# Reshaping a nanobody against a bacterial phage tail assembly protein

Our target was a phage tail assembly protein from bacteria: MKESIQEIKLSEPLQFGTERIETLTFRKAKAKDFREMPITPNVGDLLNVAAKLTAQPYSVIDMLSPKDMAEVMKILGELMGDGPETGVKL

Our starting nanobody was: QVQLVESGGGSVQAGGSLRLSCVASGDTDVILAMGWFRQAPGKEREGVAALWVHVNITYYADSVKGRFTVSLDNAKNTVYLQMNSLKPEDTALYYCAAALVPFNLEELLENADYWGQGTQVTVSA

Predicted structure:
Amino acid sequence: MKESIQEIKLSEPLQFGTERIETLTFRKAKAKDFREMPITPNVGDLLNVAAKLTAQPYSVIDMLSPKDMAEVMKILGELMGDGPETGVKL
Amino acid sequence: QVQLVESGGGSVQAGGSLRLSCVASGDTDVILAMGWFRQAPGKEREGVAALWVHVNITYYADSVKGRFTVSLDNAKNTVYLQMNSLKPEDTALYYCAAALVPFNLEELLENADYWGQGTQVTVSA
């Protein structure tokens, strides 16, 4: 369905060191991006995938506002299909 | 601010079914995890089922897998727990919980931002 790179314009831009981060850009996901996802993932596992796909440090993802985090979660849901493709099943 | 209101509890014979509902109101657009927990008299609260709102991942306690289903109707801000093949051991006060962080079932038990008041489920032998 969606094959383009996706971007989020942050509602609350972040300061990371001397950099001001105003957008997050997600690359297309590959199977290897989910290789380390355990069968029962936790929040850290999900945020690590987001960091990989945006090429941002984990700490940047960890600083997102609730509103911006919700947008990240929506994109991750789209990139992962109707659920995780790496064998996470409940 | 978020408020959670559970409903759908009641009494049922073993083998029966119930469907619990939890309606969220307030700042619901930032809720990223929701789940169901239960507490029987004299026992600690335990996780039953949870889901991540935008990512289609669900979690279940081993004791309820195959019998209970958690689901979300985002348009109604409502999470459901369909409970089938109920056993007397399922008797408890059932609570809805929510968080602004995509916590899994165990993380949500420890870190939920909001809790409902609970709805009683009683399963007779």
């Amino acid at each position: 369905m969606k094959e383009s790179i996706q971007e989020i314009k942050l509602s609350e831009p972040l300061q990371f060191g001397t950099e001001r981060i105003e957008t997050l850009t997600f690359r297309k996901a590959k199977a290897k991006d989910f290789r380390e996802m355990p069968i029962t993932p936790n929040v850290g596992d999900l945020l690590n995938v987001a960091a990989k796909l945006t090429a941002q440090p984990y700490s940047v993802i960890d600083m997102l506002s609730p509103k911006d985090m919700a947008e990240v979660m929506k994109i991750l849901g789209e990139l992962m299909g109707d659920g995780p493709e790496t064998g996470v099943k409940l | 601010q978020v408020q959670l209101v559970e409903s759908g509890g009641g009494s049922v014979q073993a083998g029966g079914s119930l469907r619990l509902s939890c309606v969220a109101s307030g700042d619901t657009d930032v809720i990223l995890a929701m789940g169901w927990f239960r507490q029987a008299p004299g026992k600690e609260r335990e996780g039953v089922a949870a889901l991540w709102v935008h990512v289609n991942i669900t979690y279940y306690a081993d004791s309820v897998k195959g019998r209970f289903t958690v689901s979300l109707d985002n348009a109604k801000n409502t999470v459901y727990l369909q409970m089938n093949s109920l056993k007397p051991e399922d008797t408890a006060l059932y609570y809805c919980a929510a968080a602004l962080v995509p916590f899994n079932l165990e993380e949500l038990l420890e870190n939920a931002d909001y809790w409902g008041q609970g709805t009683q489920v009683t399963v007779s032998a």

Every structure and every shift in binding described here came from computation, and none was checked by experiment.

## D29F/I57K

We began with D29F/I57K, numbering the nanobody sequentially along its chain. In silico, this pair sharply lowered affinity for the target. In the starting binder, D29 in CDR1 only grazed target A70, while I57 in CDR2 rested against target P41. The mutant could not be placed on the target with any confidence.

A charged lysine may have been a poor partner for the proline ring, but the new phenylalanine could also have been responsible. The starting design remained the running best.

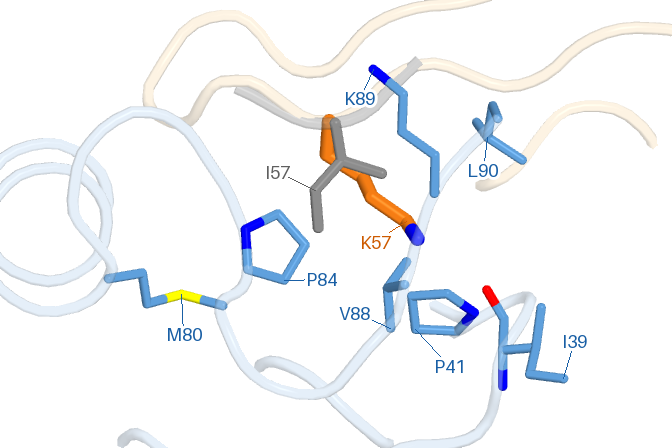
I57K is laid onto the earlier design's pose near target I39, P41, M80 and V88, with the old side chain gray, the new one orange and target residues blue. In every panel, a dashed line is a polar contact in that particular model; the text counts only contacts that most of the models share.

## V55I

For V55I, the model expected binding to rise. Valine at this CDR2 position lay against target M73, L76 and M80. Isoleucine kept M73 and reached L46 in place of the other two. Nearby, binder W52 picked up target M73, and binder H54 picked up target A70.

Notice how hydrophobic these partners were. One extra carbon plausibly let the loop fit more snugly against the target's helices. We carried V55I forward.

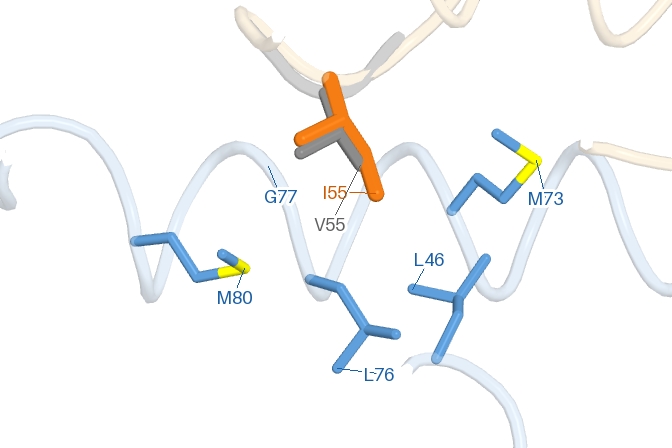
V55I is shown with target L46, M73, L76 and M80.

## L100M/N104R

As modelled, L100M/N104R, both in CDR3, rendered the binder less sticky toward the target. Methionine at 100 leaned on target P66 just as leucine had. Arginine at 104 exchanged asparagine's contact with target N42 for a hydrogen bond to the backbone of target T40.

Elsewhere, binder I55 gained target M80, but binder V30, W52 and H54 let go of target K67, M73 and A70, respectively. Perhaps the new hydrogen bond could not repay that lost packing. We kept neither substitution.

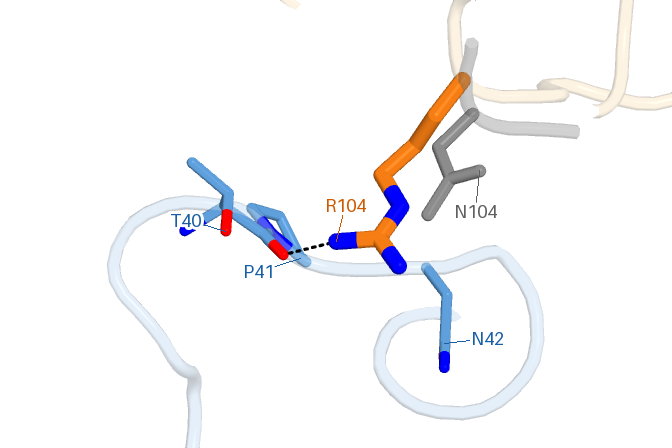
N104R is shown beside target T40, P41 and N42.

## V30M/L32M

In silico, the CDR1 pair V30M/L32M cut affinity steeply. In the running best, V30 sat against target P66 and K67, and L32 against target M69, A70 and M73. With both methionines present, no reliable binding arrangement emerged.

Methionine is hydrophobic too, but it is longer and more flexible, so this helix may have required a particular shape as well as a greasy surface. The running best still carried V55I alone.

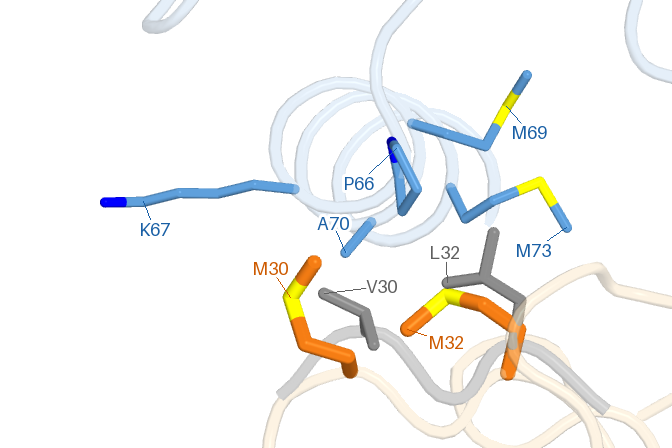
V30M and L32M are shown with target P66, K67, M69, A70 and M73.

## T58P/E107L

For T58P/E107L, the model expected binding to fall a long way. Binder T58 in CDR2 had merely brushed target T86, G87 and V88. Binder E107 in CDR3 had done more, lying against target N42 and V43 and hydrogen bonding to the V43 backbone. The mutant found no dependable position on the target.

Leucine's side chain cannot make that hydrogen bond, and proline could have distorted the binder's own backbone. Either might explain the result, and both were dropped.

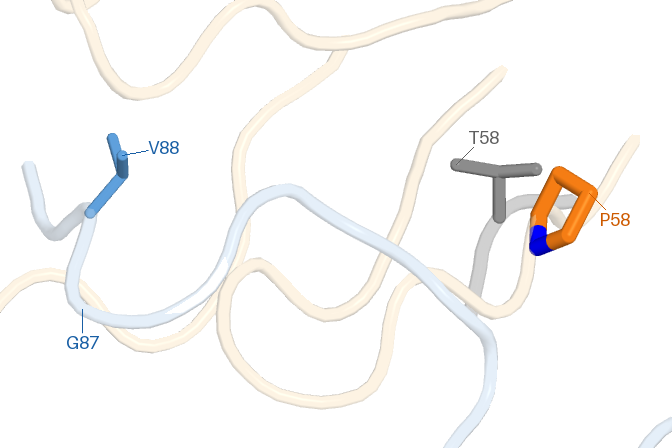
T58P is shown near target G87 and V88.

## N56R

By prediction, N56R left the binder about as sticky toward the target as before. This CDR2 asparagine had no consistent partner, and arginine only just reached target D82 and G83. Binder N104 also recovered a hydrogen bond to the backbone of target P41, seen earlier in the starting design.

You might expect arginine near aspartate to help, but such a glancing approach probably offered little. The running best stayed as it was.

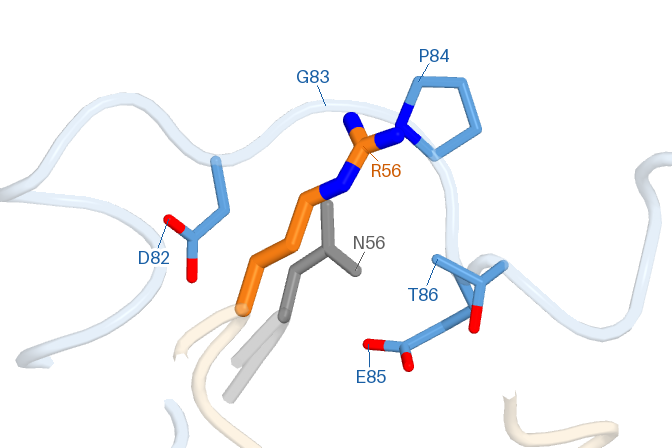
N56R is shown alongside target D82, G83, P84, E85 and T86.

## I55G

In silico, I55G greatly reduced affinity. Glycine removed the side chain that had nestled against target L46 and M73, and the model no longer settled on a complex.

Here we could compare three residues at one position: isoleucine was favored over valine, and glycine fared far worse than isoleucine. That suggested a need for hydrophobic bulk, although glycine may also have loosened the loop. We kept I55.

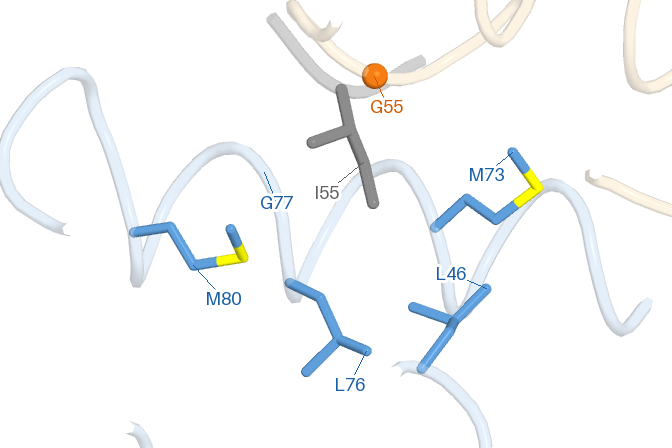
I55G is shown with target L46, M73, L76 and M80.

## L100F/E107I

For L100F/E107I, the model expected a large fall in binding. Binder L100 had rested on target P66, while E107 had held target N42 and V43, including the backbone hydrogen bond. The mutant's placement was too uncertain to read new contacts.

Once again, a hydrophobic replacement for E107 accompanied a heavy predicted loss, which hinted that its polar group mattered. Still, a phenylalanine at 100 might have crowded the interface by itself. Neither substitution went forward.

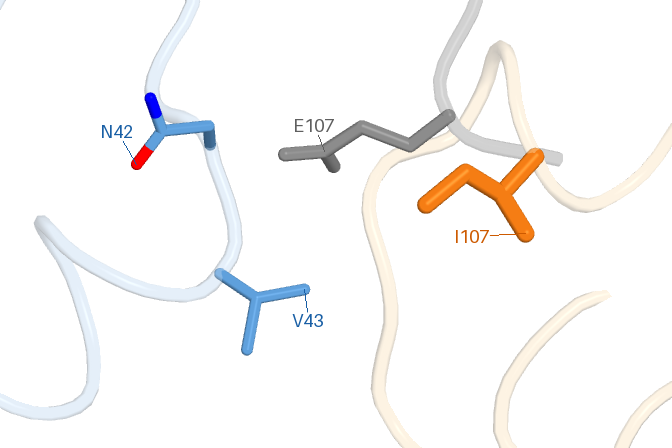
E107I is shown next to target N42 and V43.

## T58Q/V101L

As modelled, T58Q/V101L rendered the binder stickier toward the target. Position 58 stayed peripheral, with glutamine skimming only target V88. In CDR3, V101 had scarcely reached target V43, whereas leucine settled against target M69.

Binder I55 also gained target M80, and N104 regained its hydrogen bond to the target P41 backbone. In exchange, binder V30, W52 and H54 lost target K67, M73 and A70, respectively. Leucine's longer hydrophobic reach was an appealing explanation, but neither substitution was tried alone. Both joined V55I in the running best.

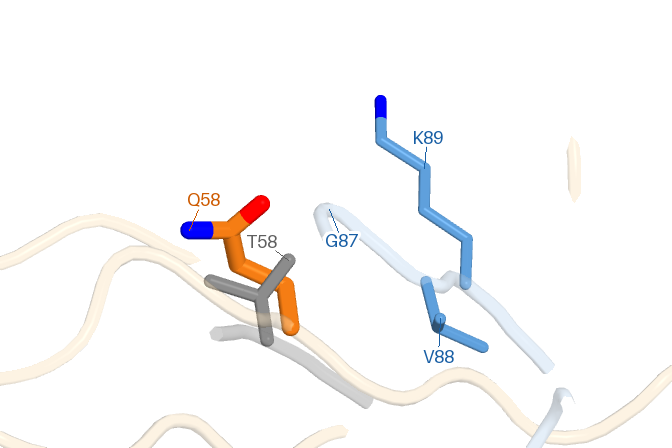
T58Q is shown near target G87, V88 and K89.

## N56E/N104L

In silico, N56E/N104L lowered affinity drastically. Binder N56 had no lasting contact to lose, but N104 had touched target N42 and hydrogen bonded to the backbone of target P41. No convincing complex was found for the mutant.

Leucine resembles asparagine in size but lacks its amide, so the missing hydrogen bond was a reasonable suspect. Glutamate at 56 might also have been unwelcome near acidic target D82. We left both behind.

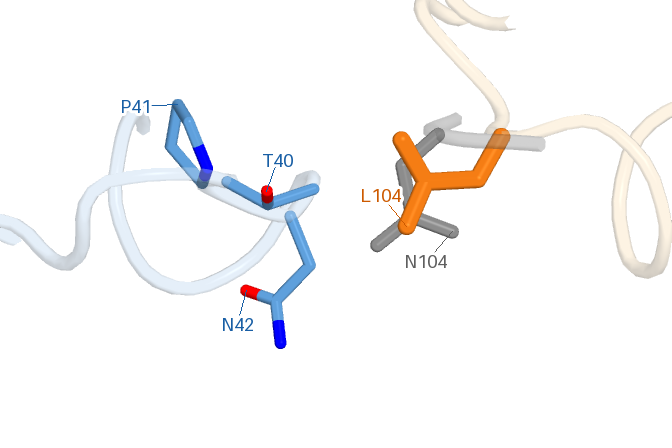
N104L is shown beside target T40, P41 and N42.

## L32Y/P102S

For L32Y/P102S, the model expected binding to drop severely. Both positions had faced the hydrophobic middle of the site: binder L32 met target M69, A70 and M73, and P102 in CDR3 met target V43, L46 and M73. The mutant had no well-defined binding position.

Tyrosine may have been too large for its space, while serine would have given up both proline's nonpolar surface and its rigidity. The running best was unchanged.

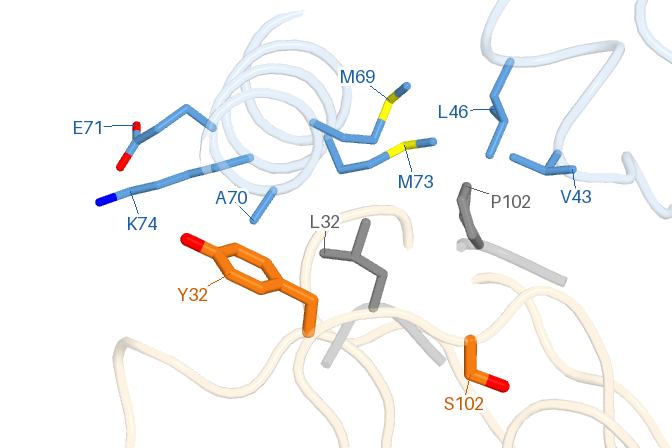
L32Y and P102S are shown with target V43, L46, M69, A70 and M73.

## I57L/Y59D

By prediction, the CDR2 pair I57L/Y59D made the binder stickier toward the target. By this stage I57 only grazed target P41 and M80, and leucine made fuller contact with P41. Y59 had lain against target T40 and P41 and hydrogen bonded to the P41 backbone, whereas aspartate kept only the T40 contact.

Binder L101 also lost target M69, and binder N104 lost target N42. Leucine may have fitted the proline better, but with so much given up, the contacts did not really explain the gain. Both substitutions entered the running best.

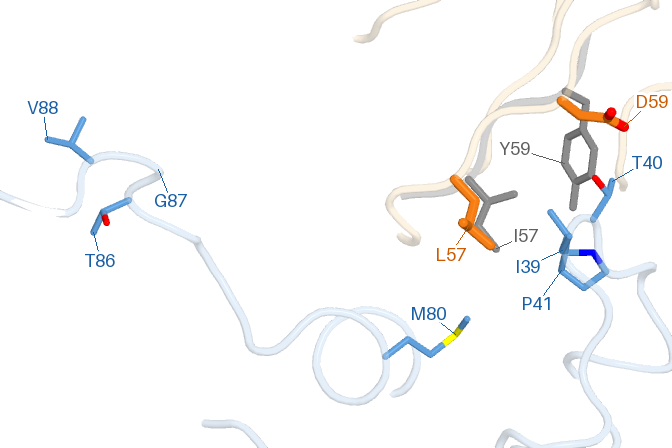
I57L and Y59D are shown with target I39, T40, P41, M80 and V88.

## L32F/E107D

In silico, L32F/E107D weakened affinity by a wide margin. L32 had still been seated on target M69, A70 and M73, and E107 on target N42 and V43. The mutant could not be positioned reliably.

Aspartate keeps glutamate's charge but is a carbon shorter, so it may have fallen short of the V43 backbone. Phenylalanine, like tyrosine before it, may have been too bulky at 32. We could not separate these possibilities, and kept neither substitution.

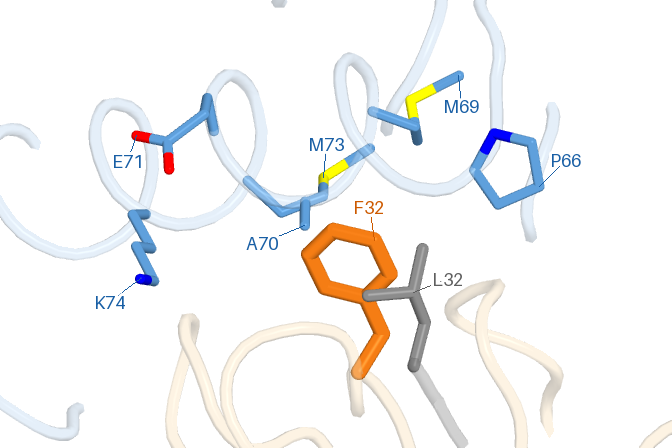
L32F is shown with target P66, M69, A70, M73 and K74.

## L57I

For L57I, a return to the original residue, the model expected binding to fall. Isoleucine still met target P41 and added target V88, while binder V30 regained target K67. Those added contacts did not account for a decline.

This mutant did isolate position 57, however. With D59 present, leucine was preferred to its isomer, perhaps because branching farther from the backbone suited the space beside target P41. We kept L57.

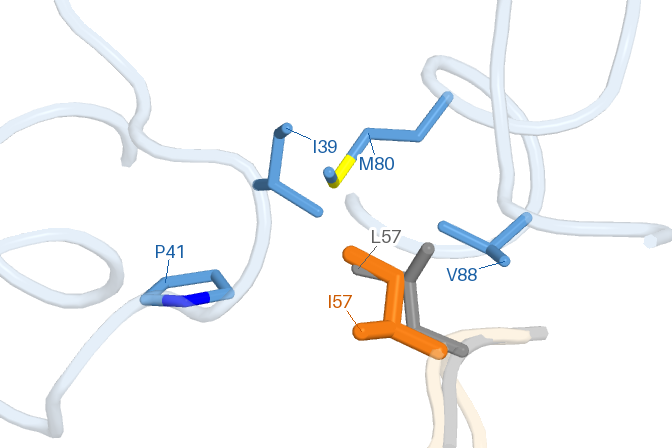
L57I is shown with target I39, P41, M80 and V88.

## V30L/P102D

As modelled, V30L/P102D rendered the binder far less sticky toward the target. Binder V30 had rested on target P66, and P102 on target V43, L46 and M73. No trustworthy arrangement emerged for the mutant.

Burying aspartate's charge among those hydrophobic side chains would probably be costly, though the larger residue at 30 could have contributed. Both substitutions were set aside.

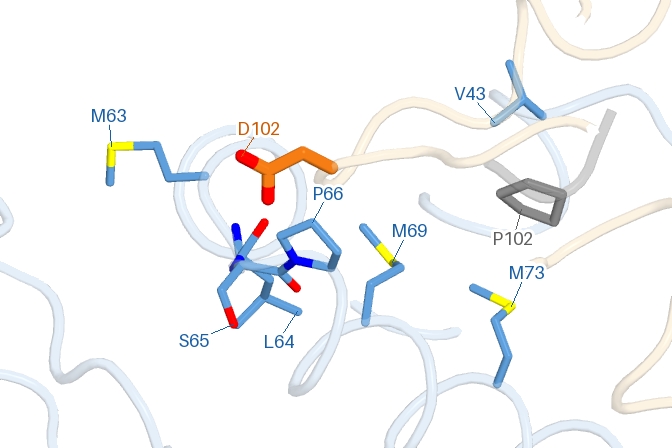
P102D is laid onto the earlier design's pose near target V43, P66, M69 and M73.

## D29S/N104D

In silico, D29S/N104D brought a large loss of affinity. Binder D29 had only brushed target A70, whereas N104 had hydrogen bonded to the backbone of target P41. The mutant's position on the target was left unresolved.

A proline's backbone offers a carbonyl oxygen and so needs a hydrogen bond donor. Asparagine has one in its side chain and charged aspartate does not. That was a likely explanation, although D29S was not tested separately. Neither was retained.

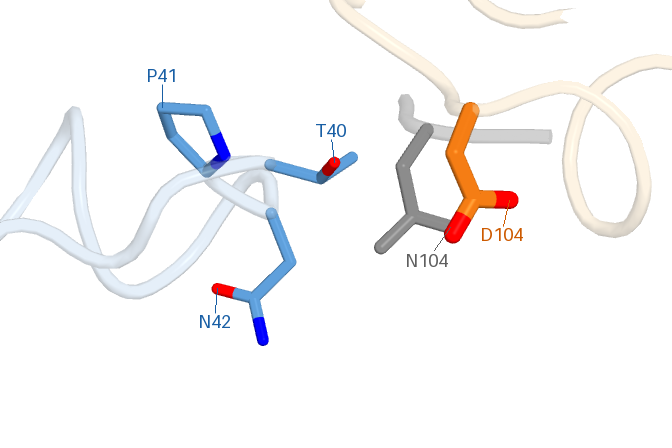
N104D is shown beside target T40, P41 and N42.

## V55I/I57L/T58Q/Y59D/V101L

The best design overall carried V55I/I57L/T58Q/Y59D/V101L. It was predicted to bind far better than the starting nanobody, and its interface was modelled with confidence.

Its sequence was: QVQLVESGGGSVQAGGSLRLSCVASGDTDVILAMGWFRQAPGKEREGVAALWVHINLQDYADSVKGRFTVSLDNAKNTVYLQMNSLKPEDTALYYCAAALLPFNLEELLENADYWGQGTQVTVSA

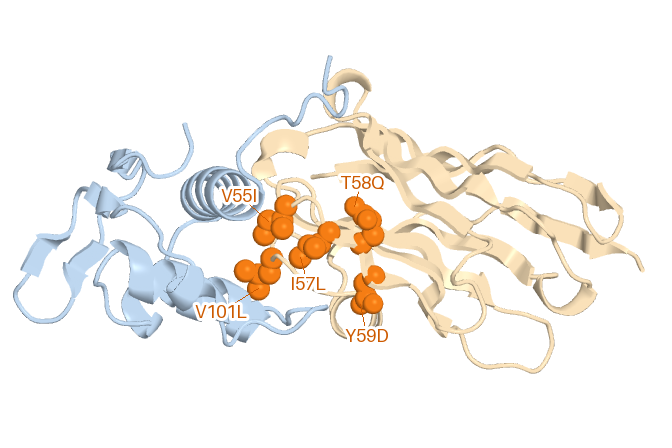
The whole final complex is shown with the target pale blue, the binder pale orange and the side chains that differ from the start as orange spheres.

So what did this target want from a binder? The predictions favored well-fitted, mostly nonpolar side chains against its helices. In CDR1, V30 covered target P66, and L32 covered target M69, A70 and M73. In CDR2, W52 bridged target P41 and L46, H54 met target M73 and K74, and I55 met target L46 and M80. In CDR3, P102 sat among target V43, L46 and M73, with binder F103 also on V43. The clearest preferences were for isoleucine at binder position 55 and for leucine at 57, against P41 in the target's loop.

Along that loop and the start of the next helix, the predictions also favored polar side chains able to reach the target's backbone: a donor such as N104 for target P41, and a long acceptor such as E107 for target V43. Binder D59, resting on target T40, was favored only as part of a pair, as were Q58 and L101.

The predictions argued against stripping away the side chain at binder position 55. With the caution that the remaining evidence came from paired substitutions, they also argued against longer or aromatic residues at 30 and 32, polar or charged replacements for P102, lysine at 57, and giving up either the amide of N104 or the reach and charge of E107.